# Covering the strand edge and helix of a FeoA-like domain with a nanobody

## The surface being covered

The target surface is mostly greasy, with one charged spot. A cluster of phenylalanines rises from its helices, and beside it runs a strand offering isoleucine, alanine and valine, together with a glutamine and a single glutamate. Prolines in a nearby loop close off one side. A binder here needs nonpolar side chains for most of the area and something that can answer the glutamate.

The target is the ferrous iron transporter FeoA-like domain-containing protein from Bacteria; proteins of the FeoA family are associated with bacterial uptake of ferrous iron. The binder is a nanobody, a single antibody domain that reaches its target mainly through three loops, CDR1 to CDR3. All structures and binding outcomes described here were computed, and none has been measured.

Target sequence: MVSLVEIKVGQRVEILDFIDSTVSRFFSCFGIEKGQQITCIAKPGPVIIQRNQQEIAVGRDLSKQIYVKVI

Starting nanobody sequence: QVQLQESGGGLVQTGGSLRLSCKASGRTSGTNYMAWSRQAPGKQREFVASIRRSGGRTYYSGSVKGRFTVSRDNAKETVYLQMNDLKPEDSAVYYCAASRYLVIGDYTGLGTYWGRGTQVTVSS

Structure prediction before any mutation:
């Protein structure tokens, strides 16, 4: 289990958990939830993830608060 | 190169309403989202609302959901933020952004353009 900020470009990961319920509810506003598989496509500062056809920029501080596993 | 100009800020009493506008000009074809963020003195900039240019899907922070509505007029290259039931904690500089990505959290980098901001002050 690592945080989203730690993954490398090209890695595919599954969202395992969030640091707390406040962070979980915040990400749920964007449809980002436990069990989803995402790919890191770039890290120009934020972590750029791809979920299906959607590219999402997650700020570096928030990326530390999402726990994932590399798959 | 995208230029963004916010307008519509001002002083309003608690419970009141304001409508913010953000007009985009320049090369807008690569910007898939328009968004509103805000920053109060001494606080970090926080996400308020976002709208996808195609399809019009909207996203709201929990603190404004049900009170604020983001909308767009693609013909005018303008996005709006209708703010109802305003509270003192809504006082902030409101920034418009245009970006390729759906931006979550504070973000600076290539593909994101910001306006200069418009002040909203909600009095007791």
């Amino acid at each position: 289990m690592v945080s989203l900020v730690e993954i490398k470009v090209g890695q595919r990961v599954e969202i395992l958990d969030f640091i707390d319920s406040t962070v979980s509810r915040f990400f749920s506003c964007f449809g980002i939830e436990k069990g989803q598989q995402i790919t890191c496509i770039a890290k120009p500062g934020p972590v750029i993830i791809q979920r299906n056809q959607q590219e999402i920029a997650v700020g570096r501080d928030l990326s530390k608060q999402i726990y994932v596993k590399v798959i | 190169q995208v230029q963004l100009q916010e307008s519509g800020g001002g002083l309003v009493q608690t419970g009141g309403s304001l409508r913010l506008s953000c007009k985009a000009s320049g090369r807008t074809s690569g910007t898939n989202y328009m968004a509103w963020s805000r920053q109060a003195p001494g606080k970090q900039r926080e996400f308020v609302a976002s709208i996808r240019r195609s399809g019009g899907r909207t996203y709201y922070s929990g603190s404004v959901k049900g009170r604020f509505t983001v909308s767009r007029d693609n013909a005018k290259e303008t996005v709006y933020l209708q703010m109802n039931d305003l509270k003192p904690e809504d006082s902030a500089v409101y920034y418009c952004a245009a970006s390729r990505y759906l931006v979550i959290g504070d973000y600076t980098g290539l593909g994101t353009y910001w306006g200069r901001g418009t002040q909203v002050t909600v009095s007791s």

Residues are numbered sequentially along each chain as shown. In the starting model, the binder's CDR3 did most of the work. Leu102 and Ile104 lay against the target's Phe30 and Ile56, and their backbones hydrogen-bonded to the strand at Glu55, Ala57 and Gly59. Arg100 formed a salt bridge with Glu55, while Tyr101 lay over Ile48, Glu55 and Ala57. From outside CDR3, the binder's Phe47 and Tyr59 covered Phe30, and Tyr59 also hydrogen-bonded to Gln54.

## The proline side of CDR3

The first step put tryptophan in place of Tyr107. This CDR3 tyrosine rested its ring on the target's Pro46. The predicted effect was neutral, and the starting design stayed the best so far. Trp107 still sat against Pro46, so one aromatic ring had replaced another on the same proline, and the extra size probably bought nothing.

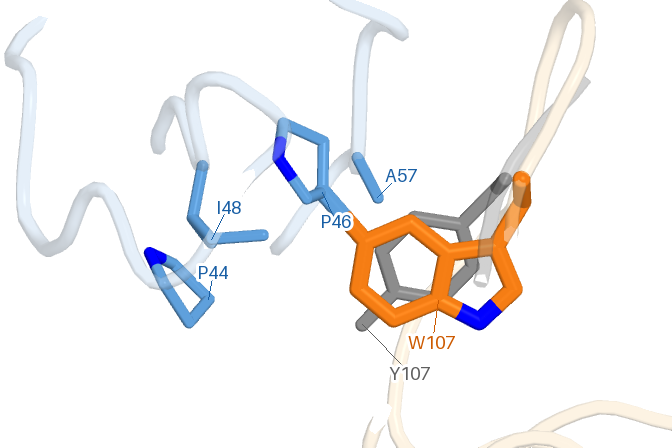
Tryptophan in place of the binder's Tyr107 (new side chain orange, old one gray), near the target's Pro44, Pro46, Ile48 and Ala57 in blue. These views use one predicted model apiece and draw its polar contacts as dashes; the text follows the consensus of the predictions, so the two can differ.

The next step moved one residue back along the loop, with tyrosine in place of Asp106. The aspartate had only grazed the target's Gly59. Computed binding was essentially unchanged, and the substitution was not kept. Tyr106 found no lasting contact of its own. Elsewhere in the model, the binder's Tyr33 hydrogen-bonded to the backbone of Glu55, Arg52 formed a salt bridge with Glu55, and Arg57 lay against Gln54. The contacts do not explain why these additions brought no predicted gain.

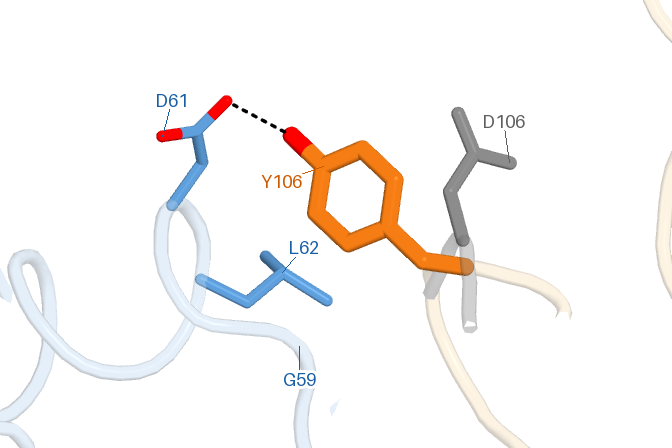
Tyrosine in place of the binder's Asp106, with the target's Gly59, Asp61 and Leu62.

## The strand edge at Glu55

This step made two substitutions in the starting design: arginine in place of Tyr101 and valine in place of Thr112. Tyr101 packed against the target's Ile48, Glu55 and Ala57, whereas Thr112 had no steady contact with the target. The pair was predicted to bind far better and became the best design so far. Arg101 kept its packing on Ile48 and Glu55, gave up Ala57, and gained a salt bridge with Glu55. Val112 still touched nothing on the target. A positive charge facing a negative one is a likely reason for the gain, but the two changes came together, so this step alone could not divide the credit.

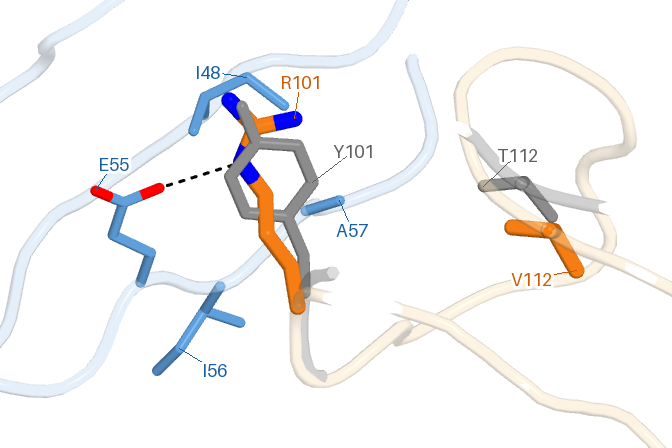
Arginine in place of the binder's Tyr101 and valine in place of Thr112, with the target's Ile48, Glu55, Ile56 and Ala57.

## CDR1 beside Gln54

With Arg101 and Val112 in place, attention shifted to CDR1, and leucine was tried in place of Tyr33. In the best design so far, this tyrosine hydrogen-bonded to the target's Gln54. The leucine variant was predicted to bind far worse and was dropped. The model settled on no dependable arrangement for the complex, so there were no new contacts to interpret. Leucine cannot make a side-chain hydrogen bond, which probably left the polar Gln54 without its partner.

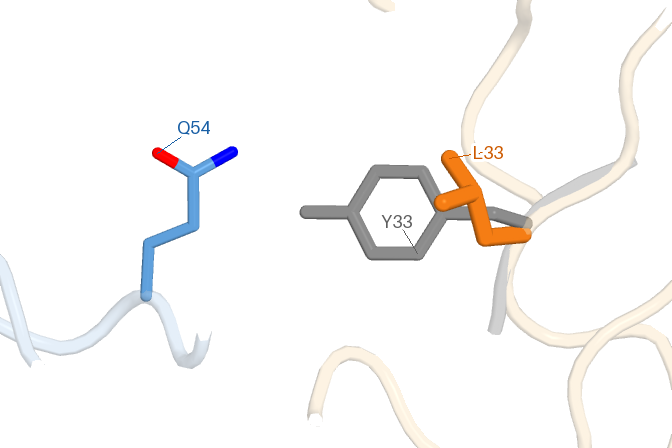
Leucine in place of the binder's Tyr33, laid onto the earlier design's pose, with the target's Gln54.

Phenylalanine in place of Tyr33 was a finer test, since it keeps the ring and removes only the hydroxyl that could bond to Gln54. Computed binding again went down by a large margin, and Tyr33 stayed. Phe33 merely brushed Gln54. Leu102, over in CDR3, also lost its backbone hydrogen bond with Glu55 and its packing on Ile56. The ring alone was evidently not enough in the model, which suggests that the hydroxyl matters here.

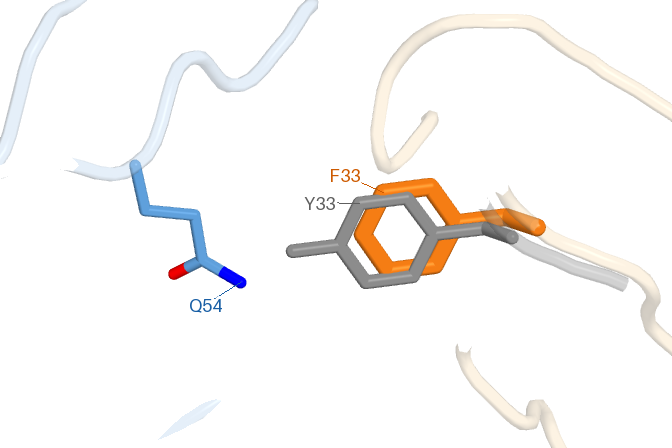
Phenylalanine in place of the binder's Tyr33, with the target's Gln54.

## Gly105 and Leu102 in the middle of CDR3

Asparagine in place of Gly105 came next. The glycine sat close to the target's Phe26 and Leu62, with only slight contact. The substitution was predicted to be strongly deleterious, and the best design so far did not change. No trustworthy pose emerged, so the fate of Asn105 at the interface is unknown. Glycine has no side chain, and a plausible reading is that there was little room for one.

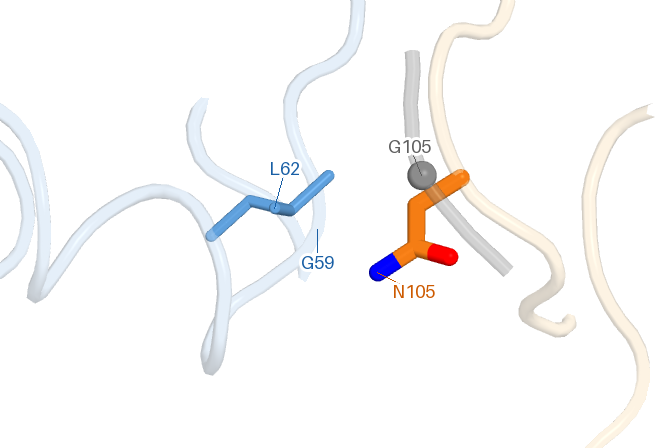
Asparagine in place of the binder's Gly105, with the target's Gly59 and Leu62.

The following step paired isoleucine in place of Leu102 with tyrosine in place of Asp106. Leu102 packed on the target's Phe30 and Ile56 while its backbone hydrogen-bonded to Glu55 and Ala57; Asp106 had no steady contact. Together the two were predicted to bind far worse, and neither was carried forward. Again the model gave no reliable pose. Tyrosine at 106 had been neutral by itself in the starting design, which casts more suspicion on isoleucine at 102, a side chain just as greasy but differently shaped. The pairing leaves that unproven.

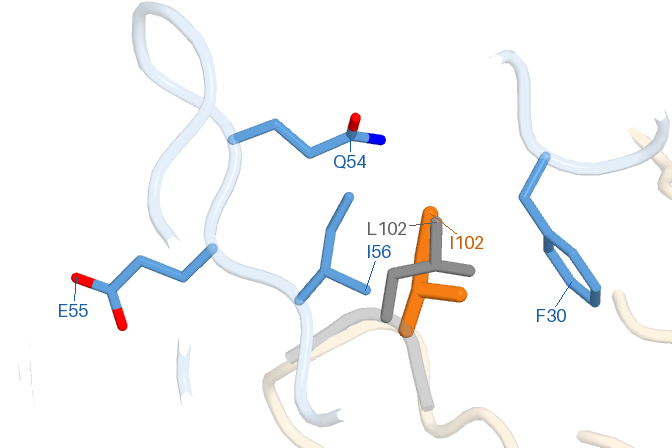
Isoleucine in place of the binder's Leu102, with the target's Phe30, Gln54, Glu55 and Ile56.

Gly105 was then revisited, this time with isoleucine in its place, a nonpolar side chain where asparagine had been polar. The glycine's light touch on Phe26 and Leu62 was the same as before. The predicted effect was strongly negative, and Gly105 was retained. Once more there was no dependable pose to read. Since a polar and a greasy side chain fared alike, added bulk is a likelier culprit than polarity.

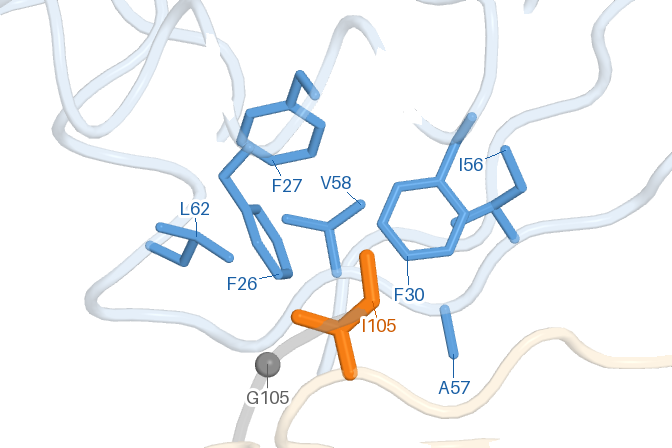
Isoleucine in place of the binder's Gly105, with the target's Phe26, Phe27, Phe30, Ile56, Ala57, Val58 and Leu62.

Arginine in place of Leu102 tested a charge in the greasy center, where the leucine covered Phe30 and Ile56. Computed binding dropped sharply, and the leucine was kept. The model offered no pose it could support. A long, charged side chain is probably a poor substitute for leucine against a phenylalanine and an isoleucine, even with Glu55 nearby.

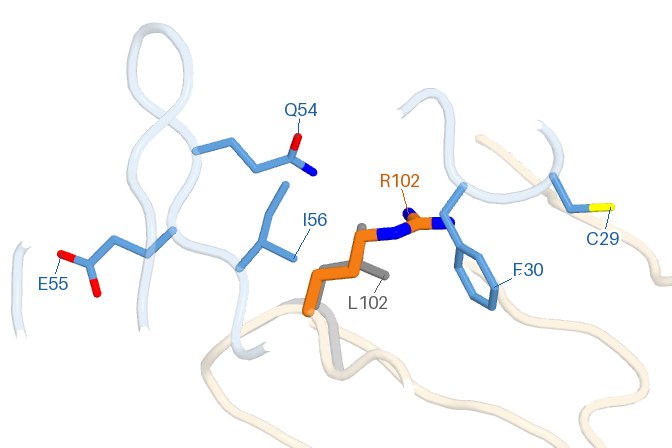
Arginine in place of the binder's Leu102, with the target's Cys29, Phe30, Gln54, Glu55 and Ile56.

## Positions 101 and 103 along the strand

Two substitutions were made together here: tyrosine in place of Arg101, which restored the starting residue, and isoleucine in place of Val103. Arg101 packed on Ile48 and Glu55 and held its salt bridge with Glu55; Val103 lightly touched Phe30 and Ala57. The double variant was predicted to bind far worse, so the best design so far stood. Tyr101 regained Ala57 but lost the salt bridge, Ile103 grazed only Ala57, and the neighboring Ile104 let go of Phe27. Losing the charge pair may account for the drop, though the change at 103 could have contributed.

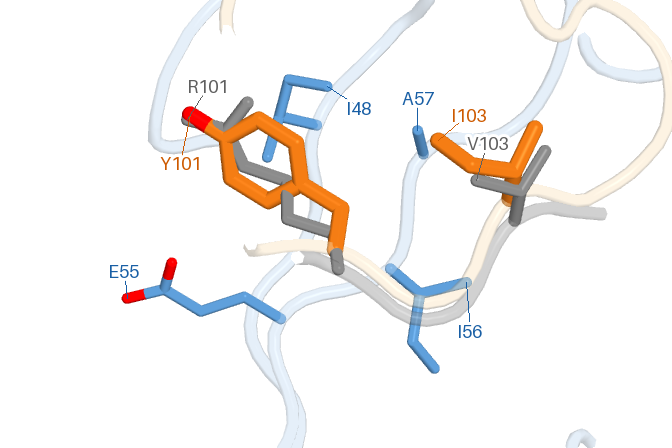
Tyrosine in place of the binder's Arg101 and isoleucine in place of Val103, with the target's Ile48, Glu55, Ile56 and Ala57.

## The end of CDR3 over Pro46

Phenylalanine in place of Tyr107 returned to the proline side. By now the tyrosine packed on both Pro46 and Ala57. This variant was predicted to bind far better and became the best design so far. Phe107 held Pro46 and Ala57 and added Gly59. Shedding a polar hydroxyl without adding bulk probably suits this nonpolar patch, which would also fit the lack of benefit from the larger tryptophan.

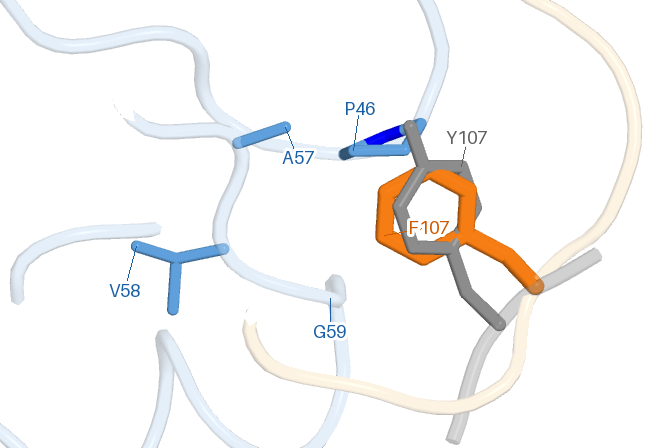
Phenylalanine in place of the binder's Tyr107, with the target's Pro46, Ala57, Val58 and Gly59.

Next door, asparagine was tried in place of Thr108, a residue with no steady contact with the target. The substitution was predicted to be neutral and was not adopted. Asn108 made no steady contact either, so one small polar side chain had replaced another away from the interface.

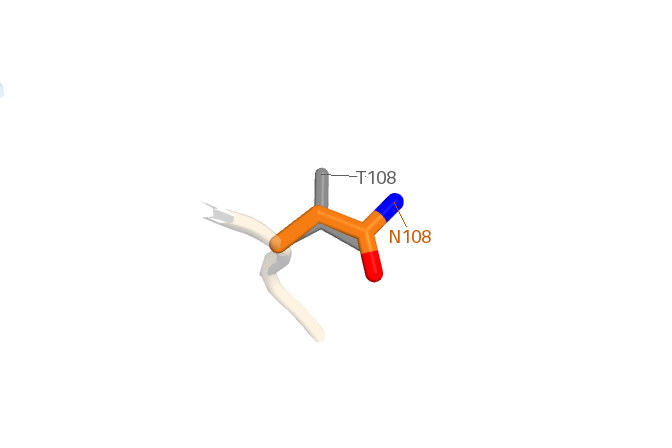
Asparagine in place of the binder's Thr108, with no target residue close enough to be drawn.

## CDR2 over Phe30

This step combined histidine in place of Tyr59 with asparagine in place of Val103. Tyr59 packed on the target's Phe30 and hydrogen-bonded to Gln54; Val103 brushed Phe30 and Ala57. Computed binding fell steeply, and both original residues remained. His59 still packed on Phe30, but its hydrogen bond now went to the backbone of Cys29 instead of to Gln54, and Asn103 touched only Ala57. The lost bond to Gln54 may have mattered, as may a polar side chain at 103; the pair cannot separate them.

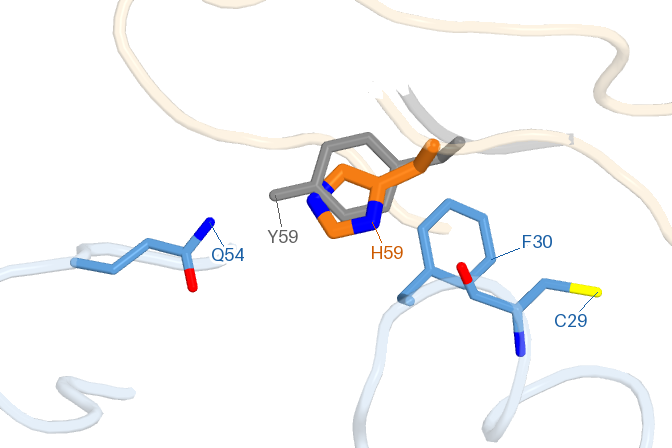
Histidine in place of the binder's Tyr59, with the target's Cys29, Phe30 and Gln54.

## The charged and polar positions of CDR3

Tyrosine in place of Arg101 was now tried alone, with Phe107 present. The arginine still packed on Ile48 and Glu55 and bridged to Glu55. The lone substitution was predicted to bind far worse, and the arginine stayed. Tyr101 actually touched more of the strand, reaching Ile48, Glu55, Ile56 and Ala57, and the binder's Phe47 gained Phe26. That extra packing did not make up for the missing salt bridge, which points to charge as the arginine's main asset.

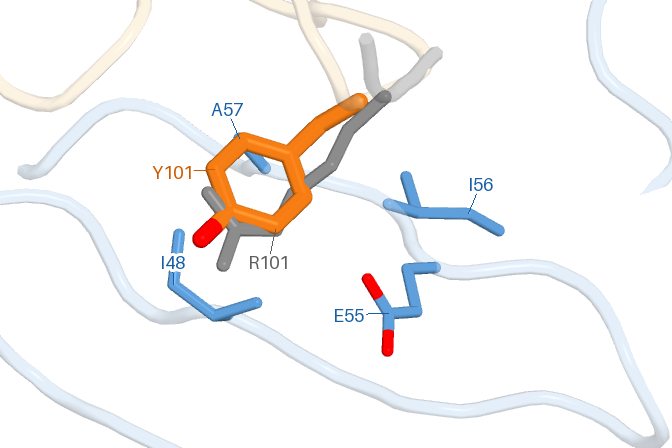
Tyrosine in place of the binder's Arg101, with the target's Ile48, Glu55, Ile56 and Ala57.

Histidine in place of Asp106 followed, at a position where the aspartate had no steady contact. The variant was predicted to bind better, a plain gain rather than a large one, and it became the best design so far. His106 made no steady contact either, so the contacts do not explain the improvement. Loss of the negative charge is not a sufficient reason, because tyrosine had removed it too without benefit in the starting design.

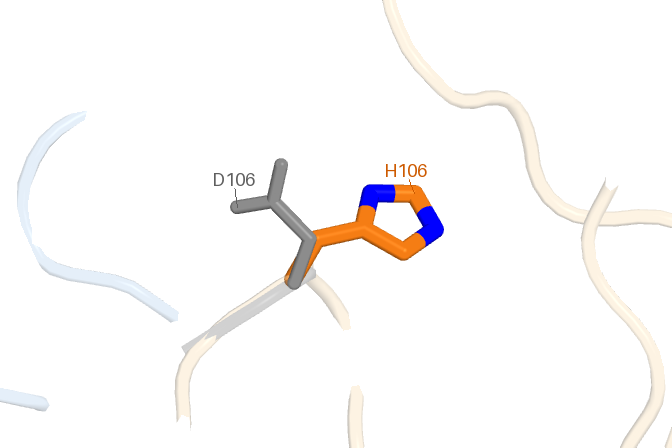
Histidine in place of the binder's Asp106, with no target residue close enough to be drawn.

Lysine in place of Arg100 was then combined with isoleucine in place of Val103. Arg100 formed a salt bridge with Glu55, and Val103 lightly touched Phe30 and Ala57. The predicted effect was neutral, and the best design so far was left as it stood. Lys100 lost the salt bridge and had no steady contact, while Ile103 touched the same two residues as valine. Arg101 may already satisfy Glu55 well enough to cover the loss.

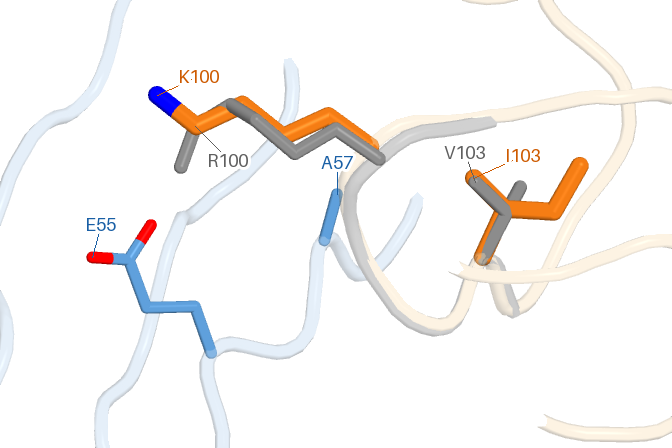
Lysine in place of the binder's Arg100 and isoleucine in place of Val103, with the target's Glu55 and Ala57.

## The best design and what this surface wants

The overall best design carried arginine at 101, histidine at 106, phenylalanine at 107 and valine at 112. It was predicted to bind far better than the starting design, with a confidently modeled interface.

Best design sequence: QVQLQESGGGLVQTGGSLRLSCKASGRTSGTNYMAWSRQAPGKQREFVASIRRSGGRTYYSGSVKGRFTVSRDNAKETVYLQMNDLKPEDSAVYYCAASRRLVIGHFTGLGVYWGRGTQVTVSS

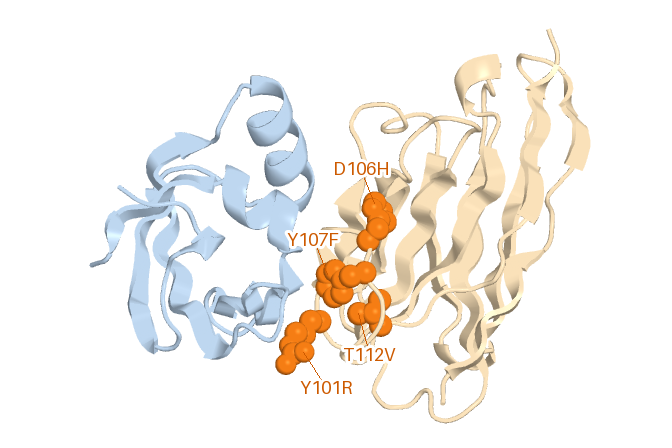
The whole complex, with the target in pale blue, the binder in pale orange and the side chains that differ from the starting design as orange spheres.

The predictions favor a binder whose CDR3 lies along the target's strand with a greasy center. Leucine at 102 should stay: arginine there was predicted to be strongly harmful, and isoleucine looked just as poor, though only alongside a change at 106. Ile104 was never varied, but it covered Phe26, Phe27, Phe30 and Ile56 in the best model and seems worth preserving. Position 105 favored glycine, with both side chains tried there predicted to be costly.

Glu55 calls for a positive charge, and 101 was the position where it counted. Returning to tyrosine there was predicted to be strongly harmful, even alone. Arg100 seemed more replaceable, although lysine was tried only together with isoleucine at 103. Gln54 wants a hydrogen-bonding partner, and Tyr33 filled that role better in the predictions than leucine or phenylalanine. Tyr59 also bonded to Gln54 and is best kept, with the caution that histidine there was tested only with asparagine at 103.

Around Pro46, the predictions favored a flat, nonpolar ring of moderate size: phenylalanine at 107 over tyrosine, with tryptophan no better than tyrosine. Histidine at 106 was favored for reasons the contacts do not show, and the separate value of valine at 112 remains unknown. The main things to avoid are side-chain bulk at 105, charge at 102, and trading the arginine at 101 for more packing.